# Changing a minibinder against a Mucilaginibacter NTF2 family protein

This site asks a binder to cover greasy side chains that lie among polar and charged ones, on both helices and loops. The chemical problem is to bury the nonpolar surface without stranding a charge or crowding the backbone.

The target is a nuclear transport factor 2 family protein from Mucilaginibacter, possibly just one domain of it, and the binder is a helical minibinder of 69 residues. All the structures and effects on binding described here come from a prediction model, not from bench experiments.

Target sequence: MKNAQTIEESVAFYVKAWNEKEPEAIKAALNQCLTPDITYIDVMTPLVNGIEEFTNLILHSHSISPGRTFHLPKPLEAHNNTALYTWILRRPGKPDHYAMDFVEYNDEHKITRIVGFINPSALA

Starting binder: MTEEEKEAVVQRMLDNPDLLQEYFDNPEPSPAAREIGRESSAAFLQMTPEEAEEVTRRVAAERERRAAQ

A model of the two together, with the target as the first chain:
């Protein structure tokens, strides 16, 4: 019997989605890790609901900052169907920008809600 | 949002790459950068992914043209 996907693997697909440029590749990676009714919020972004809007959020990010990438510098922490991780935004010629996400996930380890904490002054 | 309203937002993105970059980079962006960032993100969420990809190419190409000057 094969083991189910872990939350670490789901978050890896989520990070992969942010680093893909083509809509179909973005959607494919998101579908590996998010539920169809996924929601996303942060201090700057309108409520994002579902895979199609999420794909467009990622494309918007590429439009603003071509060449940027996202990375997790250390393992996530998880318990009770919640996870917390730091991420790094890298852009050519600029200092790394650090922030955090809080996520909720289901018993199949698919992410159902993401709350971003993107203010770098709160991390300093 | 009408097609005309979406295109007007895209034109503002094309005209204001430095404000968009400020929105993306700065933890406390100026009011103008905040406005264009919120306006453009809201417009993208109402596009099809095909429309969003095309706009992304247009905006990225304009950014490259200006950087080469």
């Amino acid at each position: 019997m094969k083991n189910a996907q872990t939350i670490e693997e789901s978050v890896a697909f989520y990070v992969k989605a942010w680093n893909e440029k083509e809509p179909e590749a973005i959607k494919a990676a998101l579908n590996q890790c998010l539920t169809p009714d996924i929601t996303y919020i942060d201090v700057m972004t309108p409520l994002v609901n579902g895979i199609e809007e999420f794909t467009n959020l990622i494309l918007h990010s590429h439009s603003i900052s071509p060449g940027r990438t996202f990375h997790l510098p250390k393992p996530l922490e998880a318990h009770n169907n919640t996870a917390l991780y730091t991420w790094i935004l890298r852009r050519p010629g600029k200092p790394d920008h650090y922030a955090m996400d809080f996520v909720e996930y289901n018993d199949e380890h698919k992410i159902t809600r993401i709350v971003g904490f993107i203010n770098p002054s709160a991390l300093a | 949002m009408t097609e005309e309203e979406k295109e007007a937002v895209v034109q503002r993105m094309l005209d204001n790459p430095d404000l968009l970059q400020e929105y993306f980079d700065n933890p406390e962006p100026s009011p103008a950068a905040r406005e264009i960032g919120r306006e453009s993100s809201a417009a993208f969420l109402q596009m099809t992914p095909e429309e969003a990809e095309e706009v992304t190419r247009r905006v990225a190409a304009e950014r490259e043209r200006r950087a080469a000057q």

Each trial makes one change to the binder and is compared with the working design, the best one up to that point.

## Trial 1: F24->Q

F24, in binder helix 2, lies against target S61, I64, S65, R68, L89 and R91. Glutamine comes out level in the prediction and is not kept. It still touches target I64, S65 and R91 and adds a hydrogen bond to S65, which may make up for the lost ring.

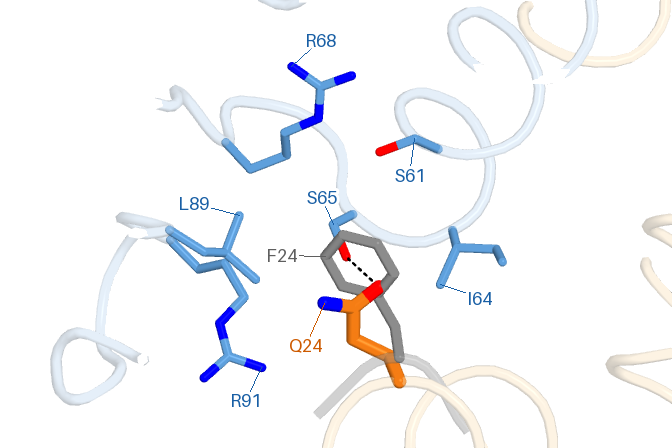
F24->Q near target I64, S65, R68 and R91, with the old side chain gray, the new one orange and target residues blue. The close-ups each come from a single predicted structure, whose polar contacts are dashed; the discussion ignores those that don't recur across predictions.

## Trial 2: F24->K

The same ring, with target L89, R68 and R91 among its neighbors, now becomes lysine. This variant underperforms badly in silico and is dropped. The model cannot place it on the target with confidence. Since neutral glutamine is tolerated, the likely trouble is a positive charge next to the target's arginines.

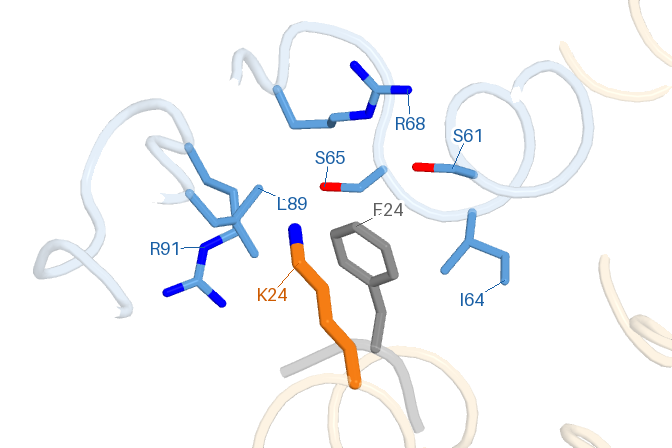
F24->K overlaid on the working design's pose, near target R68, L89 and R91.

## Trial 3: L45->F

L45, in binder helix 3, nestles against target V48, E53 and L57. Phenylalanine is computed to be strongly unfavorable, so leucine stays. The ring meets target P46, V48, N56 and L57, but the binder shifts, losing the backbone hydrogen bond from its S41 to target H60 and some of its F24 contacts. The ring probably does not fit the space that leucine fills.

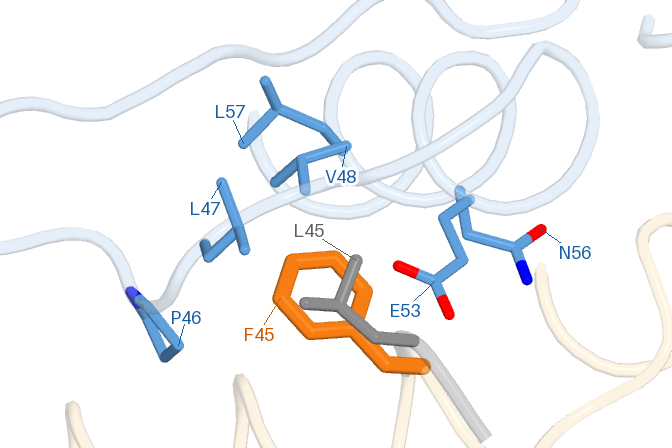
L45->F among target P46, V48, E53, N56 and L57.

## Trial 4: P29->V

P29 sits in the binder loop between helices 2 and 3, touching target M44. Valine is expected to hurt a great deal and is discarded. No reliable complex emerges. Valine is also nonpolar, so the missing ingredient may be proline's restraint on the loop backbone.

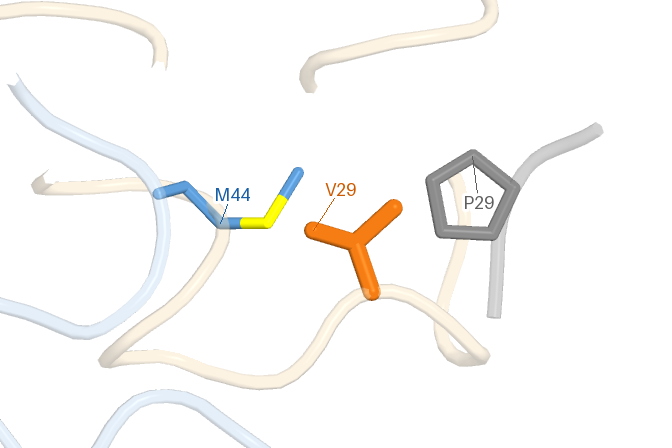
P29->V overlaid on the working design's pose, beside target M44.

## Trial 5: E53->Y

E53, in binder helix 4, touches target P23 and lies close to the like charge of target E22. With tyrosine, the binder comes out ahead in the prediction and becomes the working design. Y53 rests against target E22, P23 and L59. The change plausibly both removes a repulsion and supplies a flat ring to cover proline and leucine, though this trial cannot separate those effects.

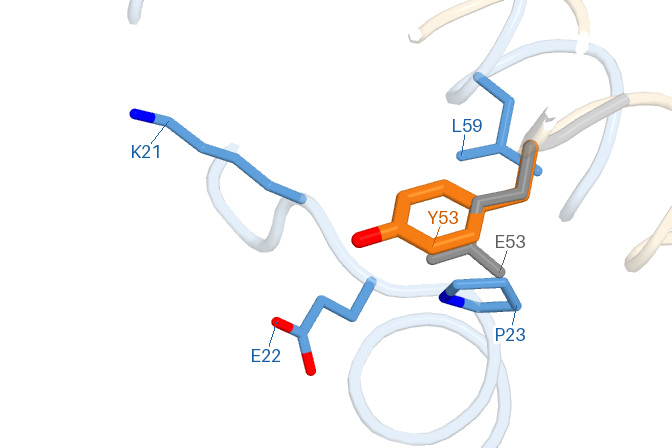
E53->Y near target K21, E22, P23 and L59.

## Trial 6: Q21->L

Q21, in binder helix 2, only grazes target I64, S65 and K94. Leucine makes no clear difference in silico and is not adopted. It merely brushes target I64, while elsewhere binder P49 picks up target T55 and binder F24 loses target S61. There seems to be too little contact here for a greasier side chain to matter.

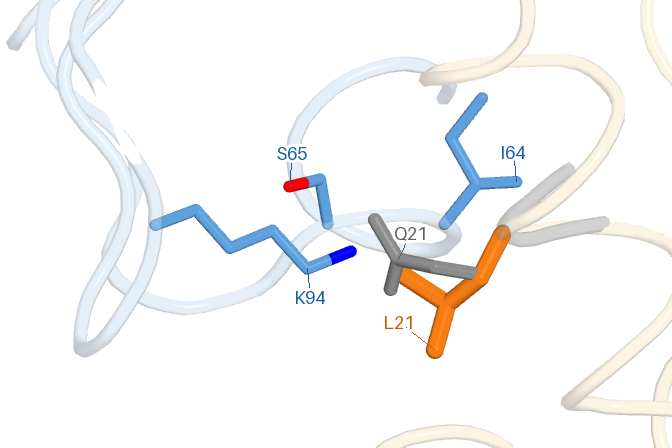
Q21->L near target I64, S65 and K94.

## Trial 7: L14->A

L14 belongs to binder helix 1 and has no persistent contact with the target. Alanine outperforms it in silico and is carried forward alongside Y53.

A14 does not reach the target either. New hydrogen bonds appear elsewhere, from binder Q21 to target S65, binder E28 to target N119 and binder R63 to the backbone of target S63. Binder F24 loses target R91, and binder V59 loses target S63. The smaller side chain may let the helices settle differently, but no direct contact explains the gain.

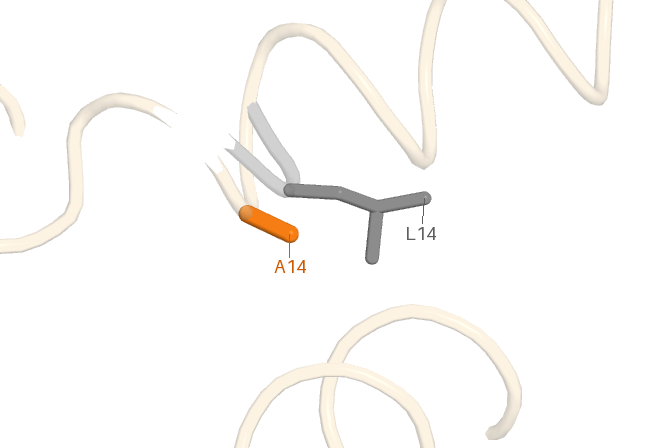
L14->A, with no target residue close enough to be drawn.

## Trial 8: S40->T

S40, in binder helix 3, hydrogen-bonds to target H60. Threonine is computed to be neutral, and serine stays. The bond survives, probably because both residues offer a hydroxyl. Binder M13 also reaches target H60 and S63, and binder T56 bonds to target S63, without a net benefit.

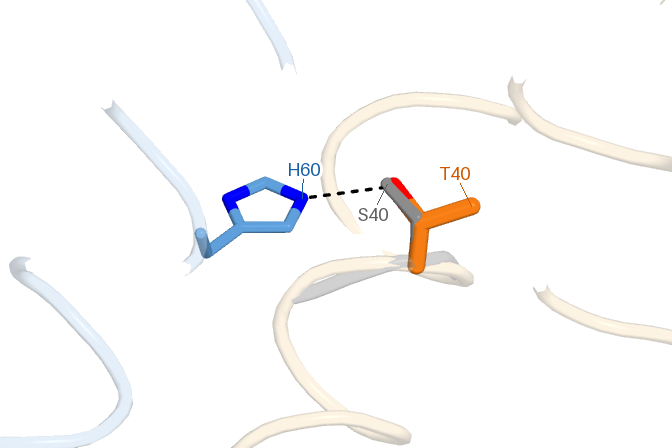
S40->T beside target H60.

## Trial 9: Q21->L

In the present working design, binder Q21 hydrogen-bonds to target S65. Leucine is expected neither to help nor to hurt, and is left out. It leans on target S65 instead, and the bond between binder E28 and target N119 disappears. Those hydrogen bonds evidently add little on balance.

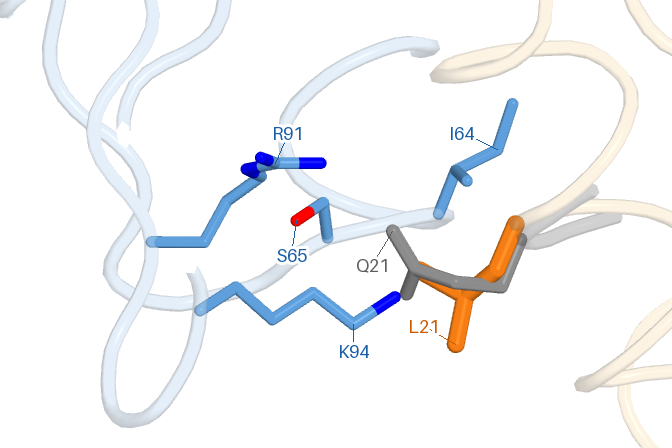
Q21->L near target I64, S65, R91 and K94.

## Trial 10: P49->F

P49, at the start of binder helix 4, touches target E52. The phenylalanine variant comes out far behind in the prediction and is set aside.

The ring spreads over target K27, E52 and T55, binder Y53 gains a hydrogen bond to target E22, and binder E50 moves away from the like charge of target E24. These contacts look helpful and do not explain the result. Proline often suits the first turn of a helix, so its backbone role may be what is lost.

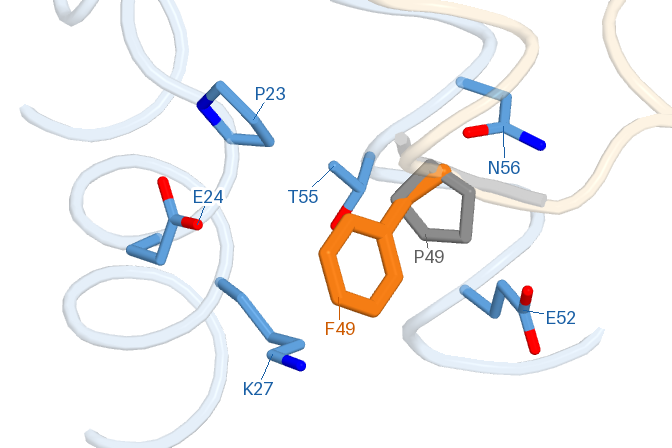
P49->F near target P23, K27, E52 and T55.

## Trial 11: Y23->S

Y23, in binder helix 2, covers target M44 and I64. Serine performs about as well in silico, and tyrosine is retained. S23 keeps only the contact with target M44. Binder Q21 gains hydrogen bonds to target R91 and the I64 backbone, while binder F24 trades target S65, R68 and L89 for H60. This rearrangement may offset the missing ring.

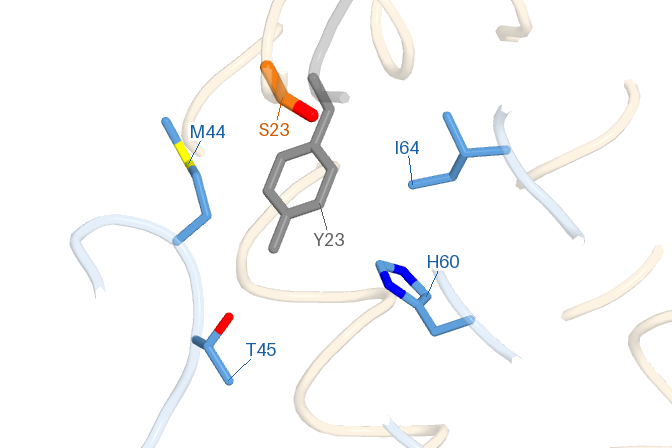
Y23->S near target M44, T45, H60 and I64.

## Trial 12: A52->Q

A52, in binder helix 4, sits against target N56 and L59. Glutamine is computed to be highly unfavorable and is not taken forward. The model finds no convincing arrangement for the complex. A gap that suits a methyl group probably has no room for a long polar side chain.

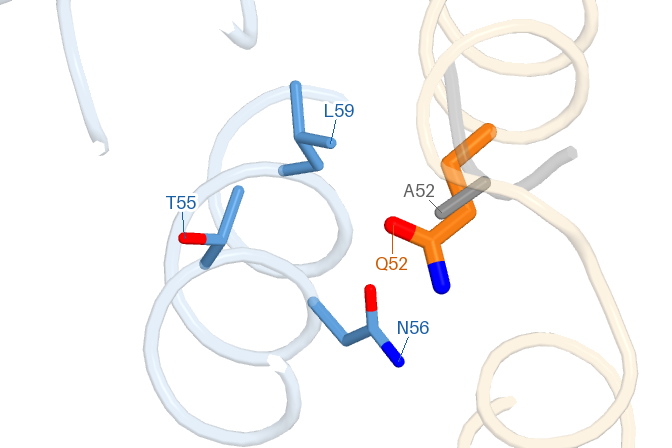
A52->Q overlaid on the working design's pose, near target T55, N56 and L59.

## Trial 13: M47->F

M47, in the binder loop between helices 3 and 4, hydrogen-bonds through its backbone to target N56. The prediction puts phenylalanine on a par with methionine, so nothing is replaced. F47 makes the same bond and adds no contact, as would be expected where the backbone does the work.

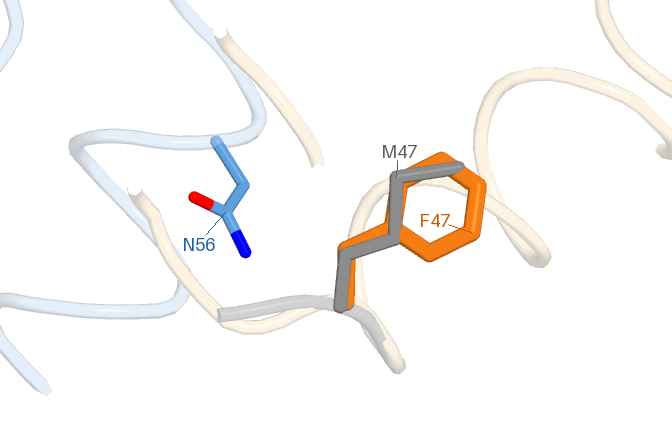
M47->F beside target N56.

## Trial 14: S41->N

S41, in binder helix 3, touches target H60 and bonds to it through its own backbone. Asparagine comes out even in the prediction and is not kept. Both interactions persist, although binder L45 slips off target L57. Either small polar residue appears to serve in this pose.

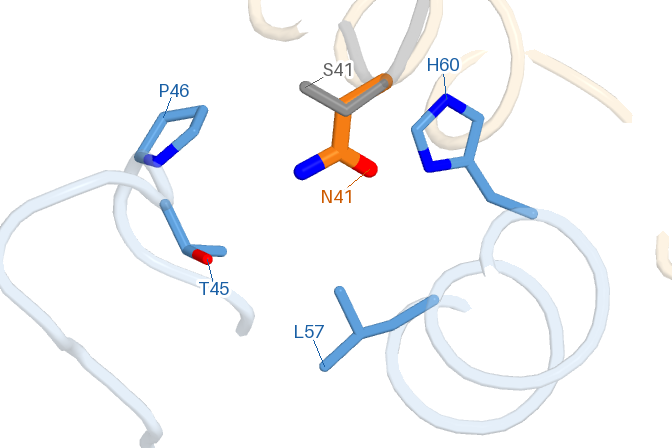
S41->N near target T45, P46, L57 and H60.

## Trial 15: L45->D

Binder L45, in contact with target V48, E53 and L57, is now swapped for aspartate. The change is expected to hurt severely and is discarded. No trustworthy docked structure results. Aspartate would put a charge against nonpolar side chains and near the target's acidic E53. Together with the phenylalanine result, this suggests that both size and hydrophobicity matter here.

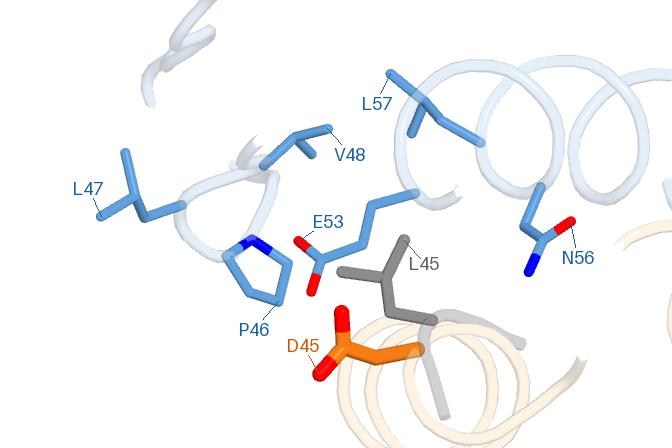
L45->D overlaid on the working design's pose, near target V48, E53 and L57.

## Trial 16: G37->S

G37, in binder helix 3, makes only glancing contact with target H60. Serine is computed to be favorable, and it joins A14 and Y53 in the working design.

S37 rests against target M44. Binder Y23 reaches target V43, and binder Q21 bonds to target R91 and the I64 backbone, while binder F24 leaves target S61, I64 and S65. Serine may steady the helix better than flexible glycine while giving the methionine a small surface to lie on, although the wider rearrangement could also contribute.

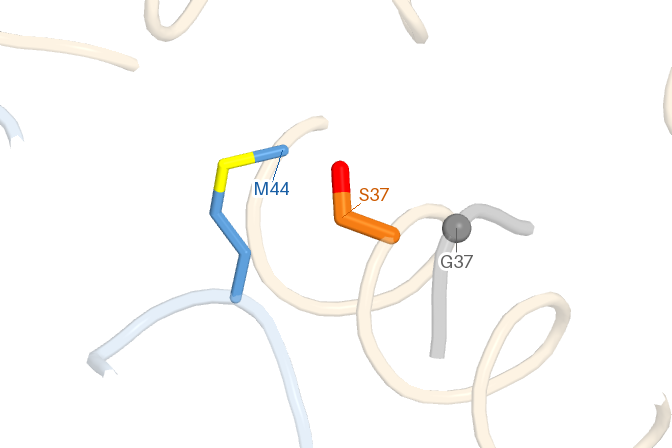
G37->S beside target M44.

## Trial 17: R38->W

R38, in binder helix 3, lies along target M44, shares a backbone-to-backbone hydrogen bond with it and also bonds to the backbone of target T45. Tryptophan underperforms by a wide margin in silico, so arginine stays.

The indole touches target M44, T45 and P46, but both hydrogen bonds vanish, as does one from binder S41 to the target M44 backbone. Binder F24 also loses that methionine. Fresh contacts from binder R34, S40 and P49 do not compensate. The rigid ring probably disrupts the polar pairing with this target loop.

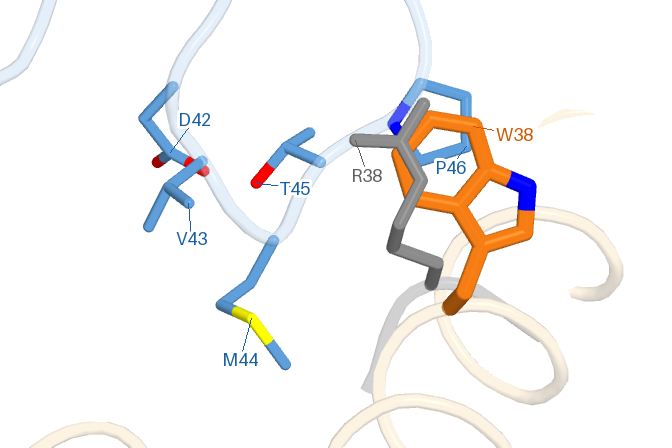
R38->W along the target loop from D42 to P46.

## Trial 18: Q21->L

Binder Q21 now hydrogen-bonds to target S65, R91 and the backbone of I64. Leucine is computed to leave binding about the same and is not adopted. It lies against target I64 and S65, and binder F24 loses target R91. Nonpolar contact may roughly replace bonds that are partly exposed to water, in keeping with this position's earlier indifference.

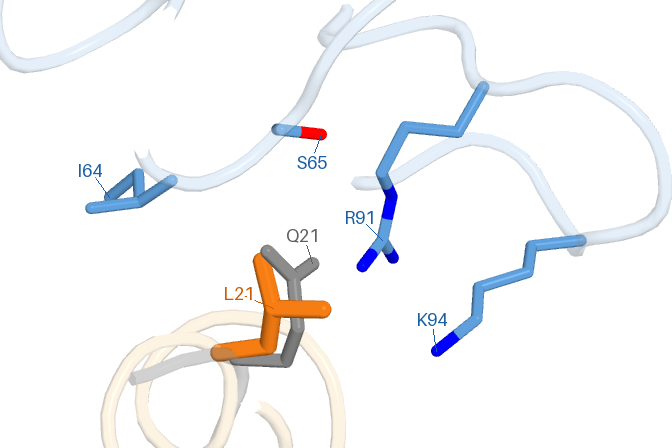
Q21->L near target I64, S65, R91 and K94.

## The resulting design

The best design overall carries L14->A, G37->S and E53->Y. It comes out far ahead of the starting binder in the prediction, and its interface is modelled with confidence.

Final binder: MTEEEKEAVVQRMADNPDLLQEYFDNPEPSPAAREISRESSAAFLQMTPEEAYEVTRRVAAERERRAAQ

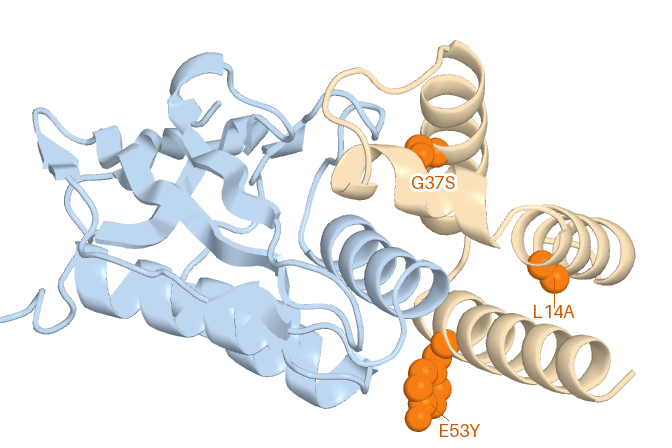
The whole final complex, with the target pale blue, the binder pale orange and the side chains that differ from the start shown as orange spheres.

## What this target wants from a binder

The predictions favor a close fit along the target helix bearing N56, L59 and H60. Binder F44 covers target L59 and H60, with a hydroxyl at binder 40 bonding to the histidine. Nearby, the preferred binder residues are a medium aliphatic leucine at 45, a small alanine at 52, and tyrosine rather than glutamate at 53, facing target E22 and P23.

Against the target's M44 loop, the predictions favor serine over glycine at binder 37, and arginine at 38 with its hydrogen bonds to the target backbone. They also favor keeping the binder's prolines at 29 and 49, and alanine at 14, away from the interface.

Binder helix 2 appears more forgiving. Position 21 accepts leucine, 23 accepts serine, and 24 accepted glutamine in the starting pose, although F24 ends up among target M44, L89, R91, H97 and I118. Binder D25 forms salt bridges with target R91 and K94 in the models, but neither it nor F44 is tested by a change.

The changes to avoid, according to the predictions, are positive charge at binder 24, negative charge at 45, a long side chain at 52, and large rings at 38, 45 or 49. Each of those rings finds new target residues to touch yet is predicted to bind much worse, so added contact is a poor guide unless the pose and backbone geometry are preserved.